A nanobody against a CHC2-type zinc finger protein

The target was a CHC2-type zinc finger domain-containing protein from Bacillota. Its site combined short strands and loops, rich in aromatic and basic side chains, with an adjoining helical surface. All structures and effects described here came from computer prediction, and none was confirmed by experiment.

Target sequence: MTDVFREVRERVSAQDAARHYGLTFDRRGWALCPFHADKHPSMSFHKGRFRCWVCDVGGDSIDLTARLLGLDAMGAVERLNADFALALPLHRKPTQAEAQQARRRLEVAGAHNAFEEWRSEFINRLNAAFREGHLLLLEDDLDMGRLTDGQAVAIRMHETFEHWSDALMFGTPEEQAQIFRERRAITKWIDKVLNP

Starting nanobody: QVQLVETGGGLVQAGGSLRLSCAASGNFDSDDPMGWFRQAPGKQRELVAAILSNGSAFYADSVKGRFTISRDNTKGSVYLQMNSLKPEDTAVYYCAADDYNDRSGGATYWGRGTQVTVSS

This is the structural model for those sequences.
């Protein structure tokens, strides 16, 4: 069975799509980002993918085309197939087995995306709580005998916040999953520091 | 996996200079884009500068002319020279790298960050 998404990604780079759909490039190969009011070319291209460093959108040629033309992913595949004359078999009915496999792939991909979004945001929150404790320890007027509850937690949990952040950033999938399972309890500690 | 470690942060007087360094280790492709972001307490993380392996770079307007990003592709390292520092530059500075080696479409890796504090 032909994976038409993979075929399109491999045969059409994000740069190819960007040039075809009329983005403005400078001589270095950077483009003005069409997704925010860009004054200077902030969109780079590398290994068939794009990234805007200002608004932090990025992806492959399918993602770029979908965003530019207001299409869903399959619509972008159809458009690229036509525009680049790829002659891919997009309109046959899938078998029951193919349909079941596609549903499983979407479910797995959705779960992975949700976890990665959570992981990235939670790392940011842990690092913020870690930084608050560090900043408190640098204050000239810090009085160790008169700490607020938030200051006491920030200092007490300093190494623990670092550990949790390290586990999410560099840990095994099982270590990361354990932090995820405890996320509500960890949030209470973070909030004592950041939202006293 | 890829680990990013920032160094060079600290406390400095307004008008002073600092040089940040970031080393990538693990399965990082030294050809992938790298950059520096910063986040002040209570504010959204913002781009400072990004650089491609060919040396072309993008800078935020707020740092243009004062900051210089550079990289050493053989070491997988990226640097940020910060001159004429202002109190407004006070933030945690994060190294970032895009990993384009993964068949599932790549990922951005972030360092833990290094604190830069500019006193007036």
């Amino acid at each position: 069975m032909t994976d038409v998404f993979r075929e399109v990604r491999e045969r059409v780079s994000a740069q190819d799509a960007a040039r075809h759909y009329g983005l403005t490039f400078d001589r270095r190969g950077w483009a003005l980002c069409p997704f925010h009011a860009d004054k200077h070319p902030s969109m780079s291209f590398h290994k068939g993918r794009f990234r805007c460093w200002v608004c932090d959108v990025g992806g492959d040629s399918i993602d770029l085309t979908a965003r530019l033309l207001g299409l869903d992913a399959m619509g972008a595949v159809e458009r690229l197939n036509a525009d680049f004359a790829l002659a891919l078999p997009l309109h046959r009915k899938p078998t029951q087995a193919e349909a079941q496999q596609a549903r499983r792939r979407l479910e797995v991909a959705g779960a992975h995306n949700a976890f990665e979004e959570w992981r990235s945001e939670f790392i940011n929150r842990l690092n913020a709580a870690f930084r608050e404790g560090h900043l408190l320890l640098l204050e000239d007027d810090l009085d160790m005998g008169r700490l607020t509850d938030g200051q006491a937690v920030a200092i007490r949990m300093h190494e623990t916040f670092e550990h949790w952040s390290d586990a999410l950033m560099f840990g095994t999938p099982e270590e990361q999953a354990q932090i995820f399972r405890e996320r509500r309890a960890i949030t209470k500690w973070i909030d004592k520091v950041l939202n006293p | 996996q890829v680990q990013l470690v920032e160094t060079g942060g600290g406390l400095v007087q307004a008008g002073g200079s600092l040089r940040l360094s970031c080393a990538a280790s693990g399965n990082f492709d030294s050809d992938d884009p790298m950059g520096w972001f910063r986040q002040a307490p209570g504010k959204q993380r913002e781009l400072v500068a990004a650089i491609l392996s060919n040396g072309s770079a993008f800078y935020a307007d707020s740092v243009k002319g004062r900051f210089t990003i550079s990289r050493d592709n053989t070491k997988g390292s990226v640097y940020l020279q910060m001159n004429s520092l202002k109190p407004e530059d006070t933030a945690v500075y994060y190294c970032a790298a895009d990993d384009y080696n993964d068949r599932s479409g790549g990922a951005t890796y972030w360092g833990r960050g290094t604190q830069v504090t500019v006193s007036s």

Residues are numbered sequentially along each chain, without an antibody numbering scheme. In the starting model, the binder's CDR1 met target His46 and Lys47, CDR2 lay against Arg28 and Trp30, and CDR3 reached Arg49 and Arg51. Several binder residues surrounded target Trp53. Each variant was made from, and compared with, the parent sequence, meaning the best design up to that point.

With Tyr100Asn in CDR3, the predicted interaction with the target was essentially unaffected. The tyrosine had rested against target His46, Lys47 and Arg49, whereas the smaller asparagine only grazed the latter two. Binder Asp32 also lost its hydrogen bond to His46 and salt bridge to Lys47. Why these losses cost so little was unclear, and the change was not kept.

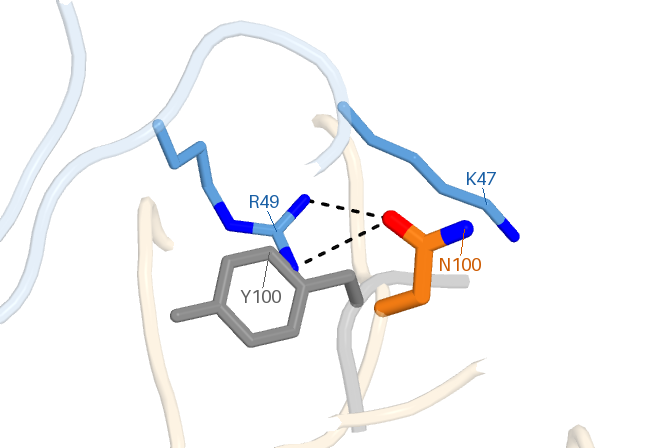
Tyr100Asn beside target Lys47 and Arg49, with the old side chain gray, the new one orange and target residues blue. These views use one predicted model apiece and draw its polar contacts as dashes; some don't hold up in repeat predictions, and the text doesn't count them.

Carrying Ser56Glu + Ala57Asp in CDR2, the binder was predicted to attach far less firmly. Ser56 had fitted against target Arg28 and Trp30, hydrogen bonding to the tryptophan, while the backbone of Ala57 bonded to Arg28. The variant could not be placed reliably. Acids might seem suited to a nearby arginine, but their bulk and charge may have disturbed this close fit.

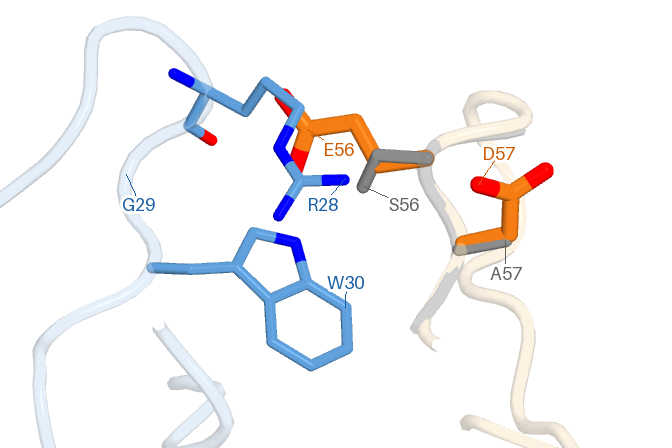
Ser56Glu + Ala57Asp near target Arg28, Gly29 and Trp30.

The sequence containing Ala57Thr + Tyr100Pro + Gly106Thr was computed to bind more loosely. The changes involved the CDR2 residue bonded to target Arg28, the CDR3 tyrosine, and a CDR3 glycine that skimmed target Arg49. Threonine and proline both restrict backbone shape, but no dependable complex emerged to show which change mattered.

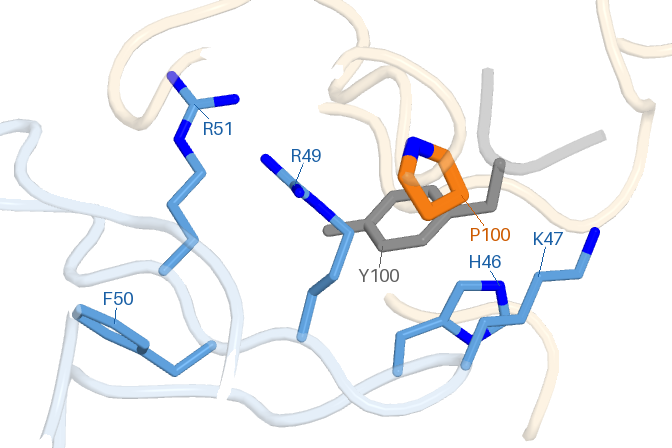
Tyr100Pro with target His46, Lys47, Arg49, Phe50 and Arg51.

Gly105Gln, in CDR3, likely left complex formation about the same. Where glycine had only brushed target Arg49, glutamine formed a backbone hydrogen bond to it. Such a bond does not use the added side chain, and it brought no evident benefit. The starting design remained the parent sequence.

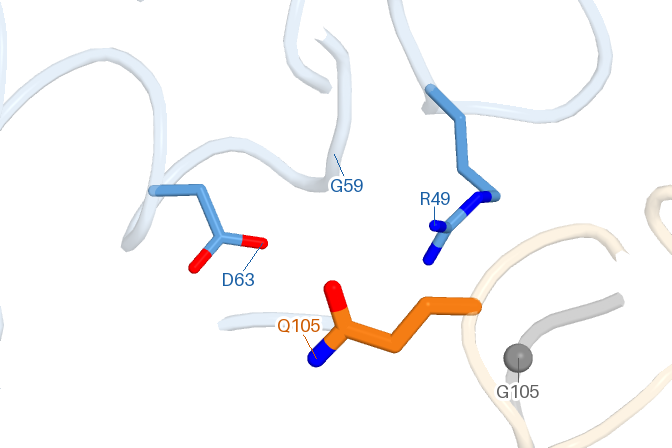
Gly105Gln near target Arg49, Gly59 and Asp63.

The modelled interaction between the target and the Phe58His + Gly106Arg variant benefited greatly. In CDR2, Phe58 had lain against target Trp30, His40, Pro41, Ser42 and Val54. Histidine kept the packing with Trp30, His40 and Ser42 and added a hydrogen bond to the backbone of Pro41, which a phenyl ring cannot make. In CDR3, Arg106 replaced a marginal contact with a salt bridge to target Asp56 and packing against Arg51, despite the like charge. Either change could have supplied the gain, and both entered the parent sequence.

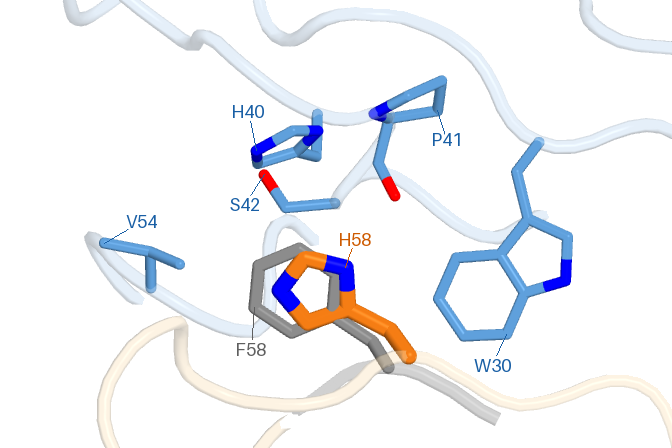
Phe58His among target Trp30, His40, Pro41, Ser42 and Val54.

With Asp98Gly + Gly105Val in CDR3, the binder was expected to attach much less firmly. Asp98 had packed against target Arg51 and formed a salt bridge with it, while Gly105 had hardly reached Arg49. No reliable binding position was found. Removing the arginine's acidic partner was a plausible cause, although the branched valine could also have distorted the loop.

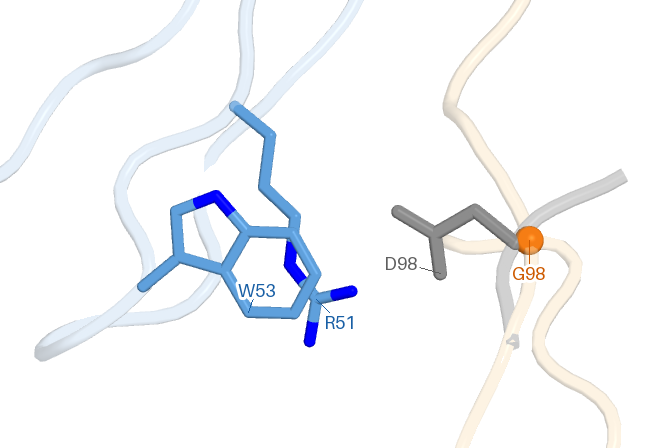
Asp98Gly beside target Arg51 and Trp53.

The sequence containing Gly105Tyr was predicted to bind more tightly. The aromatic ring reached target His112, a partner the glycine had lacked. Binder Ser104 also gained a backbone hydrogen bond to Arg49, and framework residues Trp110 and Arg112 settled against target Met169 and Phe170, respectively. The benefit thus seemed to extend beyond the ring itself to the helical surface. Tyr105 was carried forward.

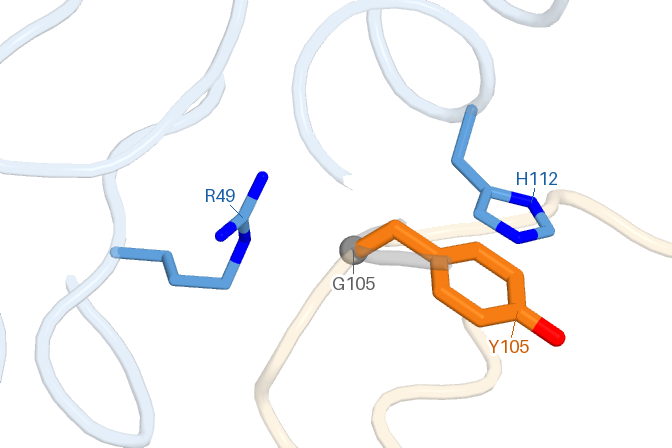
Gly105Tyr with target Arg49 and His112.

Asp32Ser, in CDR1, likely disfavored complex formation strongly. The aspartate had hydrogen bonded to target His46 and paired with Lys47, but the shorter, neutral serine scarcely reached His46. The binder shifted, separating Asp98 from target Trp53, Ser104 from Arg49 and Tyr105 from His112. Since the Asp32 bonds had vanished harmlessly in the Tyr100Asn variant, this wider disruption may have been the real cost.

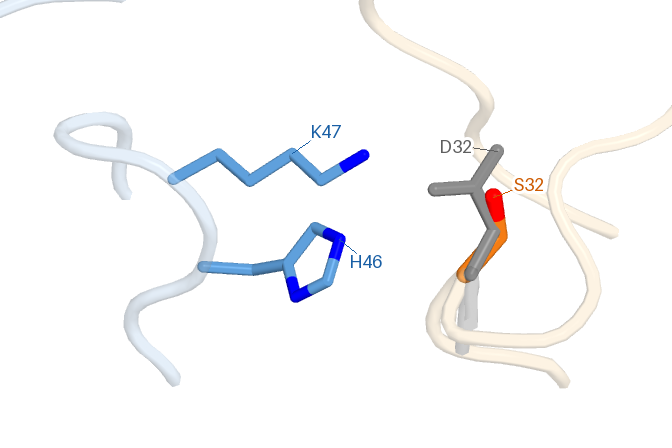
Asp32Ser beside target His46 and Lys47.

The predicted interaction between the target and the Asp29Tyr + Tyr100Leu variant suffered badly. Asp29 in CDR1 had formed a salt bridge with target Lys47, whereas tyrosine found no stable partner. Leu100 retained only His46 from the surface its predecessor had covered. As the binder moved, its Asp31 paired with Lys47, but the Asp32 bond to His46, the Asp98 packing on Trp53 and the Ser104 bond to Arg49 were lost. Binder Arg103 also approached the like-charged target Arg9.

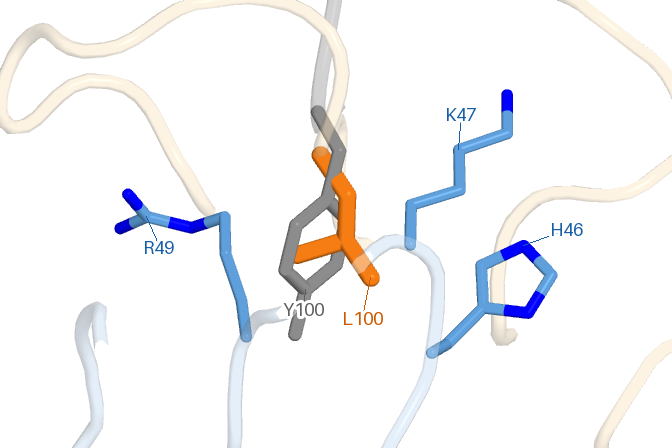
Tyr100Leu near target His46, Lys47 and Arg49.

Carrying Gly35Leu + Ser56Pro + Tyr105Gly, the binder was computed to attach far less firmly. Gly35 in CDR1 had made no lasting target contact, so leucine there may have crowded the binder itself. Proline lacked the hydroxyl that Ser56 offered target Trp30, and glycine removed the ring that met His112. The modelled placement was too uncertain to separate these effects.

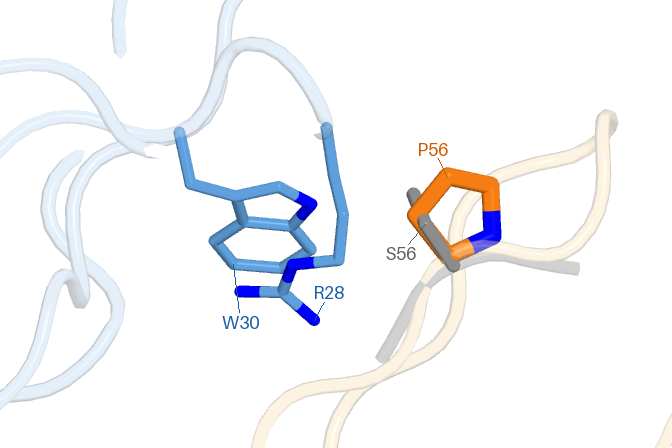
Ser56Pro beside target Arg28 and Trp30.

The sequence containing Tyr100Pro alone bound much more loosely in the prediction. Proline kept contact with target Lys47 but left His46 and Arg49. The binder shifted, gaining a framework salt bridge from Arg112 to target Glu162 while losing the Asp32 bond to His46, the Ser104 bond to Arg49 and the Tyr105 contact with His112. The rigid ring probably did not suit CDR3 as it lay in this parent sequence.

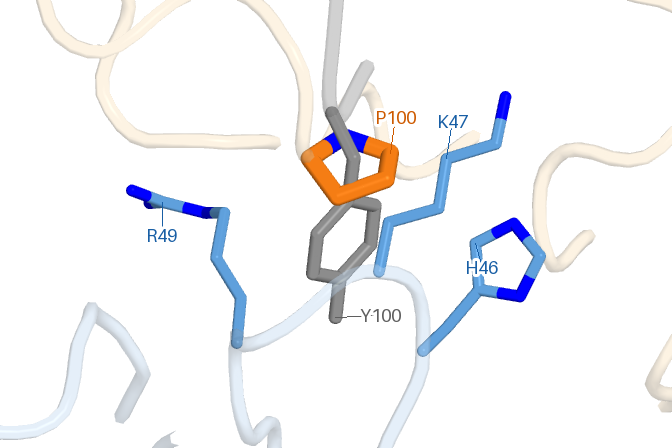
Tyr100Pro against target His46, Lys47 and Arg49.

Leu52Tyr + Tyr100Lys + Arg106Tyr likely weighed heavily against complex formation. Leu52 in CDR2 had nestled against target Trp30 and Ser44, where tyrosine may have been too large. Lys100 put a positive charge at a position facing target Lys47 and Arg49, and Tyr106 could not sustain the salt bridge to Asp56. These remained possibilities, as the variant yielded no trustworthy complex.

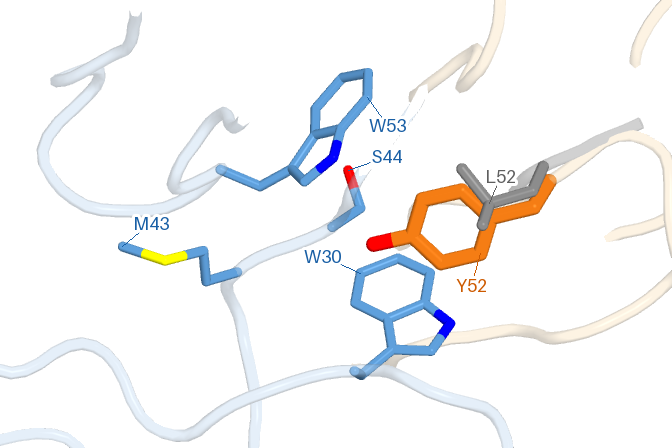
Leu52Tyr near target Trp30, Met43, Ser44 and Trp53.

The computed interaction between the target and the Tyr105Gly + Arg106Glu + Thr108Ser variant suffered severely. These CDR3 changes removed the ring beside target His112, reversed the charge facing Asp56, and trimmed a threonine that had hydrogen bonded to Glu116 and, through its backbone, to Arg119. Repulsion from Asp56 may have contributed, but the binder's position was unresolved.

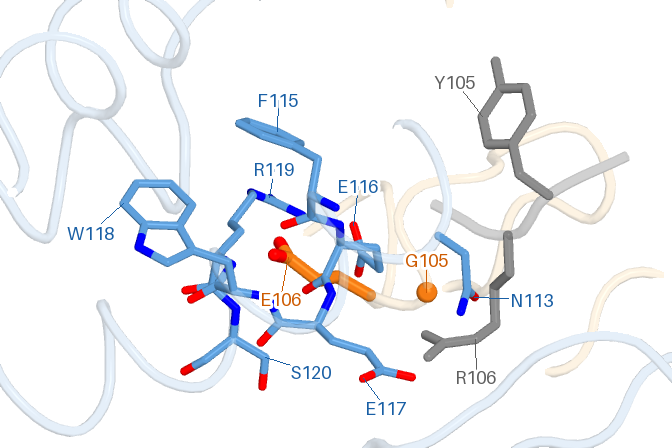
Arg106Glu and Tyr105Gly near target Asn113 and the stretch from Phe115 to Ser120.

Carrying Asp32Ser + Tyr100Pro + Ala107Ile, the binder was predicted to attach more firmly. Ala107 in CDR3 had only grazed target Glu116. In a shifted complex, isoleucine packed against Arg51, Trp53 and Asp56 and made a backbone hydrogen bond to Asp56. Ser32 again hardly reached His46, while Pro100 now touched both His46 and Lys47. Tyr105 exchanged His112 for a backbone bond to Arg51, Arg106 moved away from that like charge, and framework Val92 met target Arg131.

Asp32Ser and Tyr100Pro had each been strongly unfavorable in the same parent sequence. The isoleucine therefore probably supported a new arrangement that accommodated them, although it was never tried alone. All three changes were kept.

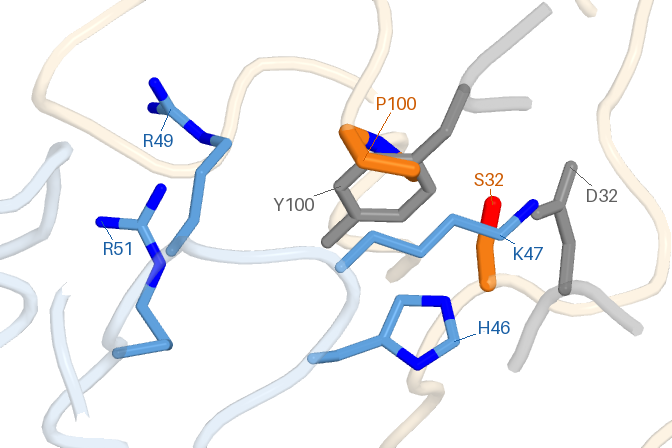
Tyr100Pro and Asp32Ser with target His46, Lys47, Arg49 and Arg51.

The sequence containing Pro100Asp + Ile107Val was expected to bind far more loosely. Asp100 replaced packing against target His46 and Lys47 with a hydrogen bond to His46. Valine, just one carbon smaller than isoleucine, held none of the contacts with Arg51, Trp53 and Asp56. Binder Asp98 also left Trp53, and Arg106 lost its hold on Cys55 and Asp56. A shorter side chain, a more flexible backbone, or both could have unseated the loop.

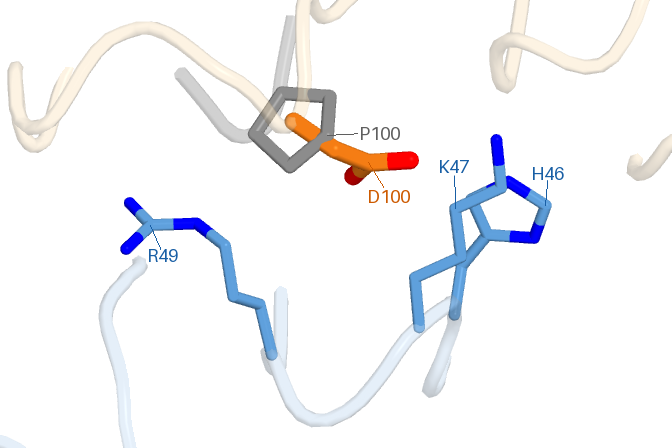
Pro100Asp beside target His46, Lys47 and Arg49.

Pro33Ser + Leu52Met likely disfavored complex formation by a wide margin. Pro33 in CDR1 had packed against target His46 and Trp53, and serine retained only Trp53. The longer Met52 kept Trp30 and Ser44 and extended to His46. New contacts arose with target Arg49 and Arg131, but binder Asp29 parted from Lys47, His58 from His40 and Asp98 from Trp53. The more flexible replacements may have located the loops less precisely.

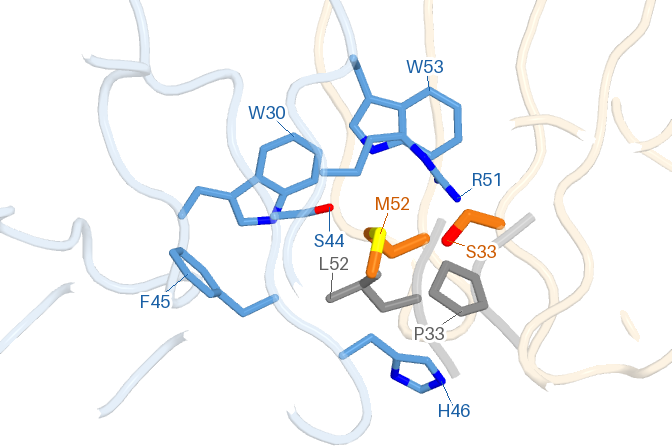
Leu52Met and Pro33Ser among target Trp30, Ser44, Phe45, His46, Arg51 and Trp53.

With Thr108Ile in CDR3, the predicted interaction suffered greatly. The threonine now only skimmed target Glu116, and isoleucine made no persistent contact. Binder Arg106 lost its hydrogen bond to the backbone of target Cys55. These small differences did not explain so large an effect, though the threonine may have helped shape the loop.

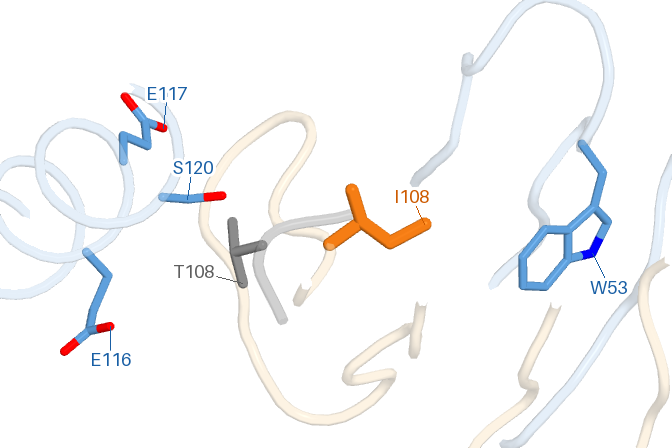
Thr108Ile near target Trp53, Glu116, Glu117 and Ser120.

The best design overall carried Asp32Ser + Phe58His + Tyr100Pro + Gly105Tyr + Gly106Arg + Ala107Ile. It was predicted to bind far better than the starting nanobody, with a confidently modelled interface.

Final nanobody: QVQLVETGGGLVQAGGSLRLSCAASGNFDSDSPMGWFRQAPGKQRELVAAILSNGSAHYADSVKGRFTISRDNTKGSVYLQMNSLKPEDTAVYYCAADDPNDRSYRITYWGRGTQVTVSS

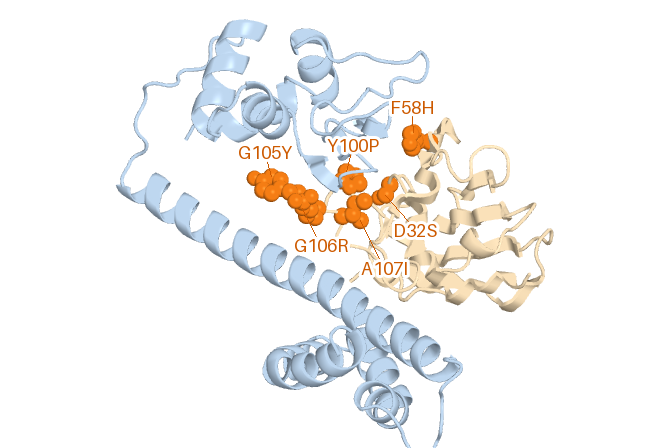
The final complex, with the target pale blue, the binder pale orange and side chains that differ from the start as orange spheres.

The predictions favored a binder that enclosed target Trp53 with nonpolar side chains, here Pro33, Phe37, Leu47, Ala50 and Ile107. Around target Trp30, they favored leucine at binder position 52, small residues at 56 and 57, and a ring able to hydrogen bond at 58. Acids at binder positions 29, 31 and 98 complemented target Lys47 and Arg51, while Arg106 engaged Cys55 and Asp56. Tyrosine was preferred at 105 and threonine at 108. On the helical surface, framework Arg112 paired with target Glu162 and Asp166.

The predictions argued against enlarging or charging the small CDR2 residues, removing the acids at 29 and 98, or shortening Ile107, although these lessons all came from combined changes. Isoleucine at 108 was disfavored on its own. Ser32 and Pro100 were favored only together with Ile107, so their value appeared to depend on how the whole CDR3 loop lay against the target.